Side-chain substitutions in a minibinder against ribosomal RNA small subunit methyltransferase G

The target was ribosomal RNA small subunit methyltransferase G from Thiotrichales.

Target sequence: MDIMKDKIRQALSELDILATEVQIDQWLDYLKLLEKWNKVYNMTAIKNIDEMLVKHLFDSLAVAKYIKGDSTVDVGTGGGLPGVVLAILYPQHQFTLVDSVGKKIMFLKNVKKSLSLNNINPLNTRIENLEGNFDNIISRAFSSVDTFYELCKHFLTEHNQMLAMKGRDLEERNLESLPLNIEKYSIKVPFLNAERNLIVIRKKL

Starting binder sequence: MKSVTREQLLEASRETLEGIGDNPEFRRLTHRAYLSDDPDARFLLVQIKDQLNAGASPEYIAAMFELLQDLLQ

A model of the two together, with the target as the first chain:
């Protein structure tokens, strides 16, 4: 356990993130819950906590600096990634965690209670049926940025942004003809030797 | 309420699957789940009964009861 905390502290340093020991404990407790529930419900394909540390926790923290404003919807949140991780980092920022799979939301309600995370709102619904205003619309769940845009464009305004977390970006997008500003950022994830990208979509002014 | 340890749940699961008897810790958790207004806890209890009837491993049954205990806290 101390070895995992040291690895977290190193990752936070590499990402220029300041965090308390309480937040570090919360991230570890979250991963322990995820590992426990994964034994029964297949919450994630990543089975061991050491891999979760890099591929879930550090992967989520690596995009934290791109979050703006004070409200985020995490679309297809699954086991709460990146939403729970970012909600621990930003306790004053409100996170709506959406998944259509009931067992995912059952888990997240338990995370909310167990970690006393007053700033997360797990919702069992299809994203196309959700109404609301969010400063950020984030997802790790889509293989296609086009699909993410089509399902979530009703949230997009002149003042907010969509954030797509991607691995290798080999996609040829059909969005270039639309009045959108699309930016791509190369993301360095501590302890991960793999390509990661963040695609940011905004309306053109 | 005192939590039942994973080791205790594993022993209880082995006894139940071997037909040795009615385990009091499983009975207590079952009773708490029925008294709960938490539909997730009741849903998990149904799944546990299904898995017991299907002959799931003691390790899997114990893991499911551990989750039920978490939901009831």
């Amino acid at each position: 356990m101390d070895i995992m905390k040291d690895k977290i502290r190193q990752a936070l340093s590499e990402l220029d993130i300041l965090a308390t020991e309480v937040q570090i404990d919360q991230w570890l407790d979250y991963l322990k819950l995820l590992e426990k529930w994964n034994k029964v419900y297949n919450m994630t394909a990543i089975k061991n906590i050491d891999e979760m540390l890099v591929k879930h926790l550090f992967d989520s923290l690596a995009v934290a600096k791109y979050i703006k404003g004070d409200s985020t919807v995490d679309v297809g949140t699954g086991g709460g990634l990146p939403g729970v991780v970012l909600a621990i980092l930003y306790p004053q920022h409100q996170f709506t965690l959406v998944d259509s799979v009931g067992k995912k939301i059952m888990f997240l309600k338990n995370v909310k209670k167990s970690l006393s995370l007053n700033n997360i709102n797990p919702l069992n619904t299809r994203i196309e049926n959700l109404e609301g205003n969010f400063d950020n619309i984030i997802s790790r769940a889509f293989s296609s940025v086009d699909t993410f845009y089509e399902l979530c464009k009703h949230f997009l305004t002149e003042h907010n942004q969509m954030l797509a977390m991607k691995g290798r970006d080999l996609e040829e997008r059909n969005l270039e003809s639309l009045p959108l500003n699309i930016e791509k950022y190369s993301i360095k994830v501590p302890f991960l030797n793999a390509e990661r990208n963040l695609i940011v979509i905004r309306k053109k002014l | 309420m005192k939590s039942v340890t994973r080791e205790q749940l594993l022993e209880a699961s082995r006894e139940t699957l071997e037909g040795i008897g009615d385990n009091p810790e499983f009975r207590r958790l079952t009773h708490r789940a029925y008294l709960s207004d938490d539909p997730d806890a009741r849903f998990l209890l149904v799944q546990i009964k299904d898995q017991l009837n299907a002959g799931a491993s003691p390790e899997y049954i114990a893991a499911m009861f551990e989750l039920l205990q978490d939901l009831l806290q």

All structures and effects on binding described here were computed, not measured at the bench.

The first trial, M64L with Q73E, was predicted to impair binding. In the starting binder, Met64 on helix 4 lay against the target's Val40, and the terminal Gln73 made a backbone hydrogen bond to the target's Lys113. The variant could not be placed reliably on the target, and either substitution may have been responsible. The starting design remained the incumbent, the best so far.

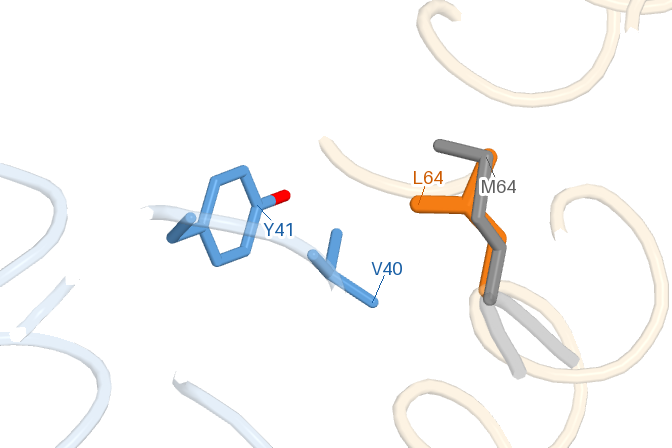
M64L is shown near target Val40 and Tyr41, with the old side chain gray, the new one orange and target residues blue. Dashes in these pictures mark polar contacts in a single prediction; the description keeps to bonds found in a majority of the models.

Trial 2 combined E66W and L72K, and it underperformed in silico. On binder helix 4, Glu66 had rested against target Lys36, while Leu72 had only grazed target Lys113. No dependable binding mode emerged afterwards. Removing an acid and adding a base, each beside a target lysine, plausibly made the charges less compatible.

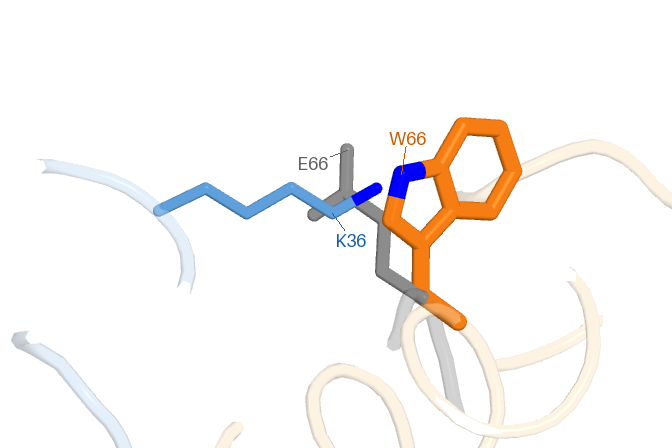
E66W is shown beside target Lys36.

In trial 3, L44S and E66V were predicted to impair binding. Binder Leu44, on helix 3, had brushed target Tyr41, and Glu66 again gave up its charge next to target Lys36. The variant's position on the target was uncertain. This result and the previous one hinted that Glu66 was useful, although neither isolated it.

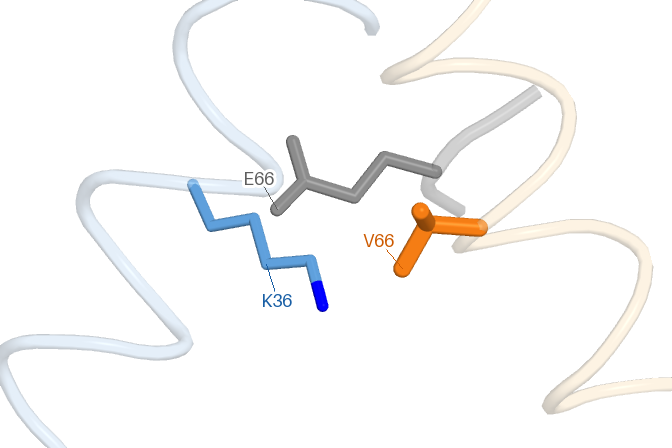
E66V is shown beside target Lys36.

G19E, in trial 4, left predicted binding essentially unchanged. Neither glycine nor glutamate at this helix 1 position kept up any contact with the target, and the substitution was not retained.

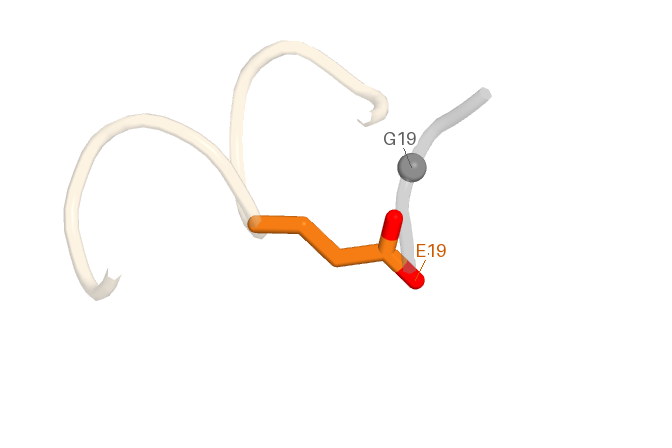
G19E is shown with the old binder laid onto the new pose and no target residue near enough to draw.

With D40N and L71G, trial 5 underperformed the incumbent in silico. Binder Asp40, on helix 3, had touched target Met106 and formed a salt bridge with target Lys109. Binder Leu71, on helix 4, had nestled against the target's Trp37, Met106 and Asn110. Asparagine lacks the charge for a salt bridge, and glycine both removes packing surface and loosens a helix, so either could explain why no trustworthy complex was obtained.

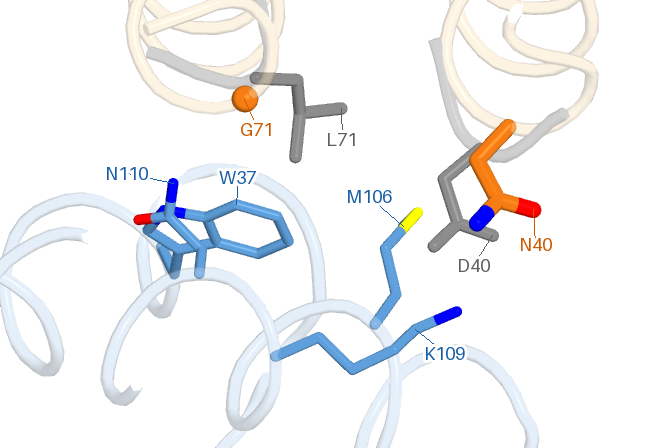
D40N and L71G are shown with the variant laid onto the earlier design's pose, near target Trp37, Met106, Lys109 and Asn110.

Trial 6 brought L44Q and L67I, a pair predicted to improve binding. Where binder Leu44 had scarcely reached target Tyr41, Gln44 lay against it and formed a hydrogen bond, taking over both roles from binder Gln47. An amide on a flexible stem suits tyrosine, which offers both a ring and a hydroxyl. On binder helix 4, Ile67 kept leucine's contacts with target Trp37, Val40 and Tyr41 but no longer reached Lys36.

Elsewhere, binder Phe43 settled against target Met106, and binder Asp70 gained a hydrogen bond to target Trp37. The credit could not be divided between the substitutions, and both entered the new incumbent.

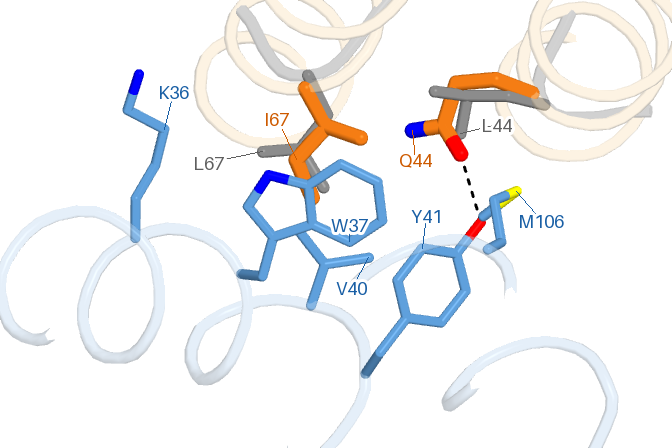
L67I and L44Q are shown among target Lys36, Trp37, Val40, Tyr41 and Met106.

Y60V and Q73M, in trial 7, underperformed in silico. Binder Tyr60, on helix 4, had leaned on target Val40 and hydrogen-bonded to its backbone, which valine's short, nonpolar side chain cannot do. Binder Gln73 had used its backbone to bond with target Lys113, so losing the tyrosine seemed the likelier cause. However, the variant had no reliable placement against which to check that inference.

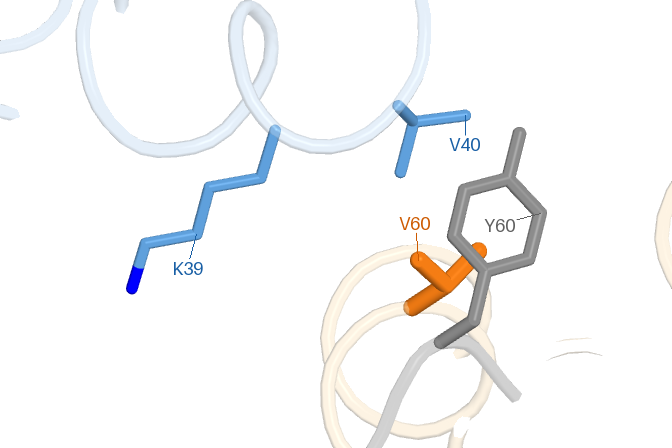
Y60V is shown near target Lys39 and Val40.

Trial 8 made D40L alone and was predicted to impair binding severely. Leucine could in principle still pack against target Met106, but it could not replace the salt bridge to target Lys109, and no well-defined complex resulted. Together with the earlier asparagine variant, this suggested that the negative charge at binder position 40 mattered.

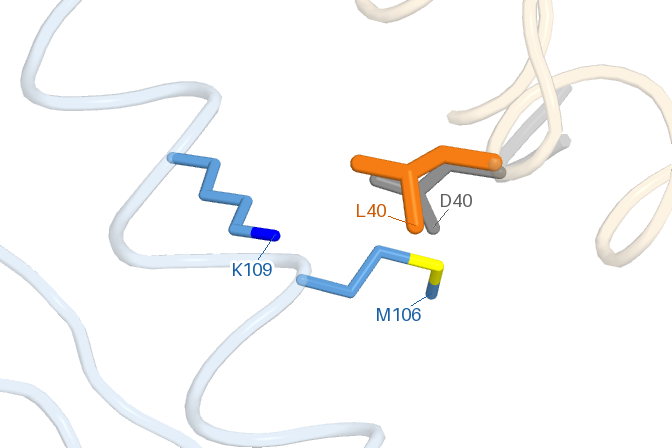
D40L is shown near target Met106 and Lys109.

In trial 9, S3P performed about as well as the incumbent in silico. This position in the binder's N-terminal loop had no lasting target contact as either residue, and serine stayed.

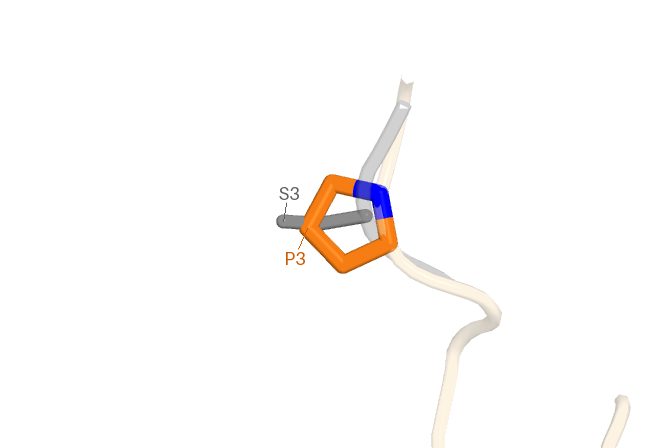
S3P is shown with no target residue near enough to draw.

Q69K, in trial 10, outperformed the incumbent in silico and was carried forward. Neither residue at this helix 4 position engaged the target consistently. Elsewhere, binder Met1 came to rest on target Gly102, and binder Arg6 no longer sat near the similarly charged target Lys39. Those shifts may have helped, but the contacts did not show how the substitution produced them.

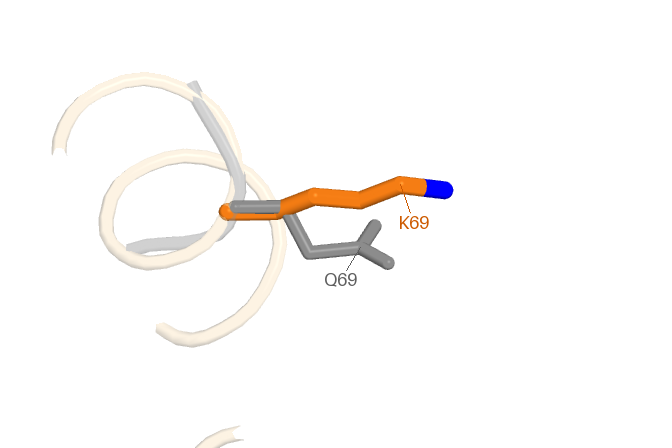
Q69K is shown with no target residue in close range.

Trial 11, I67M, underperformed in silico by a wide margin. Binder Ile67 had fitted against target Trp37, Val40 and Tyr41, whereas the methionine variant found no convincing seat. Since leucine and isoleucine had both been accommodated, this patch seemed to prefer a compact, branched side chain to a longer, flexible one. Being hydrophobic was apparently not enough.

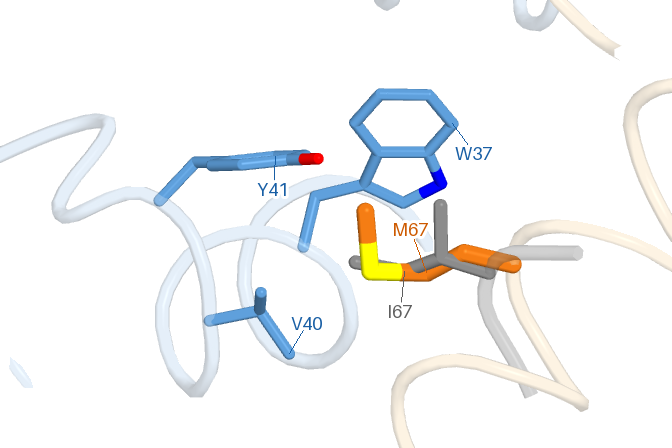
I67M is shown against target Trp37, Val40 and Tyr41.

Trial 12 applied S3P to the incumbent carrying Lys69, and it was predicted to improve binding. Pro3 was kept, although, like serine, it made no persistent contact with the target. Proline might have restrained the loop near binder Met1, but the contacts explained neither the gain nor the difference from trial 9.

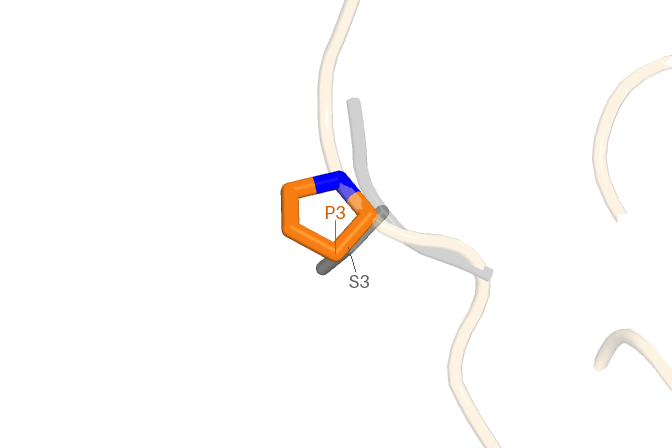
S3P is shown without target residues, none being close enough to draw.

Q44N and D70S, in trial 13, were predicted to impair binding greatly. The shorter Asn44 kept the hydrogen bond to target Tyr41 but lost the packing against it. On helix 4, Ser70 still hydrogen-bonded to target Trp37 and Asn110, yet lacked aspartate's packing and salt bridge with target Lys36.

Binder Glu66 formed its own salt bridge to that lysine, binder Leu71 traded target Met106 for Asn110, and binder Phe43 lost touch with target Lys103. Preserving hydrogen bonds apparently did not make up for the lost reach and charge, though neither substitution was tested alone.

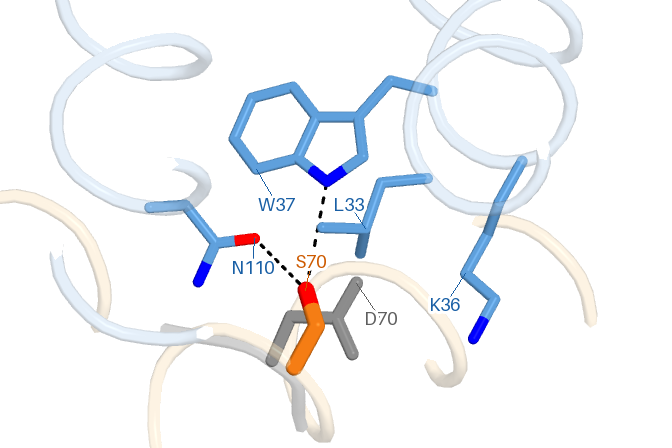
D70S is shown among target Leu33, Lys36, Trp37 and Asn110.

Trial 14 paired H31N with F43W and outperformed the incumbent in silico, so both were kept. Binder position 31, on helix 2, had no stable target contact before or after. On helix 3, Phe43 had lain against target Lys103 and Met106, whereas Trp43 spanned target Tyr41 and Met106. The larger ring plausibly helped by joining these aromatic and aliphatic surfaces, but a contribution from Asn31 could not be excluded.

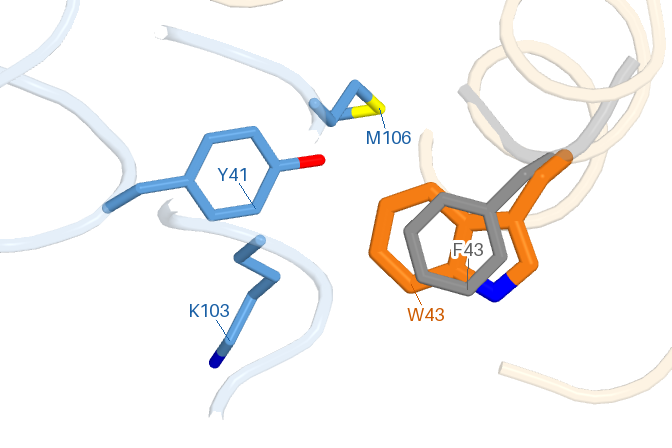
F43W is shown near target Tyr41, Lys103 and Met106.

W43I, in trial 15, was predicted to impair binding sharply. Ile43 lost the packing on target Tyr41 and Met106 and only skimmed Lys103. The salt bridge from binder Asp40 to target Lys109 also disappeared. This single substitution supported the idea that position 43 needed the reach and flat surface of an aromatic ring, and tryptophan stayed.

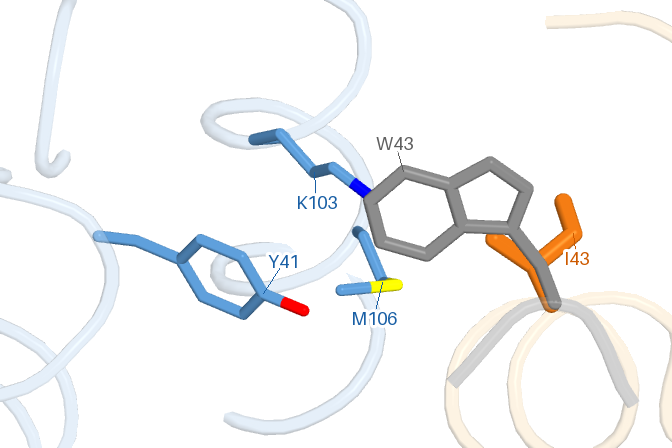
W43I is shown near target Tyr41, Lys103 and Met106.

The best design overall came from trial 14. It carried S3P, H31N, F43W, L44Q, L67I and Q69K, far outperformed the start in silico, and had a confidently predicted interface.

Its sequence was: MKPVTREQLLEASRETLEGIGDNPEFRRLTNRAYLSDDPDARWQLVQIKDQLNAGASPEYIAAMFEILKDLLQ

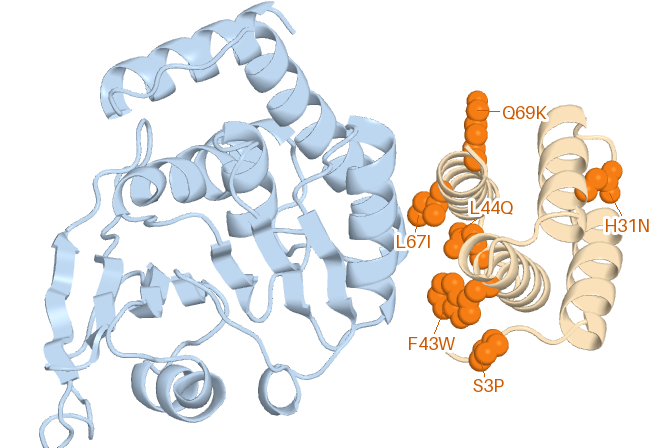
The whole final complex is shown with the target pale blue, the binder pale orange and side chains that differ from the start as orange spheres.

Taken together, the predictions favored a binder whose helices 3 and 4 covered the target's Trp37, Val40, Tyr41 and Met106. On the binder, that meant a large aromatic residue at 43, preferably tryptophan, and a branched aliphatic one at 67. Glutamine at 44 could both pack against and hydrogen-bond to target Tyr41. Binder Tyr60, Met64 and Leu71 extended the packing, although they were only ever changed alongside other residues, and Met1 and Gln73 added contacts from the chain ends.

Around that patch, the predictions favored acids facing the target's lysines, with binder Asp40 paired to Lys109 and, less directly tested, binder Asp70 paired to Lys36. The clearest things to avoid were a nonpolar residue at 40, a smaller aliphatic residue at 43 and methionine at 67, along with shortening the side chains at 44 and 70 together, even when their hydrogen bonds survived.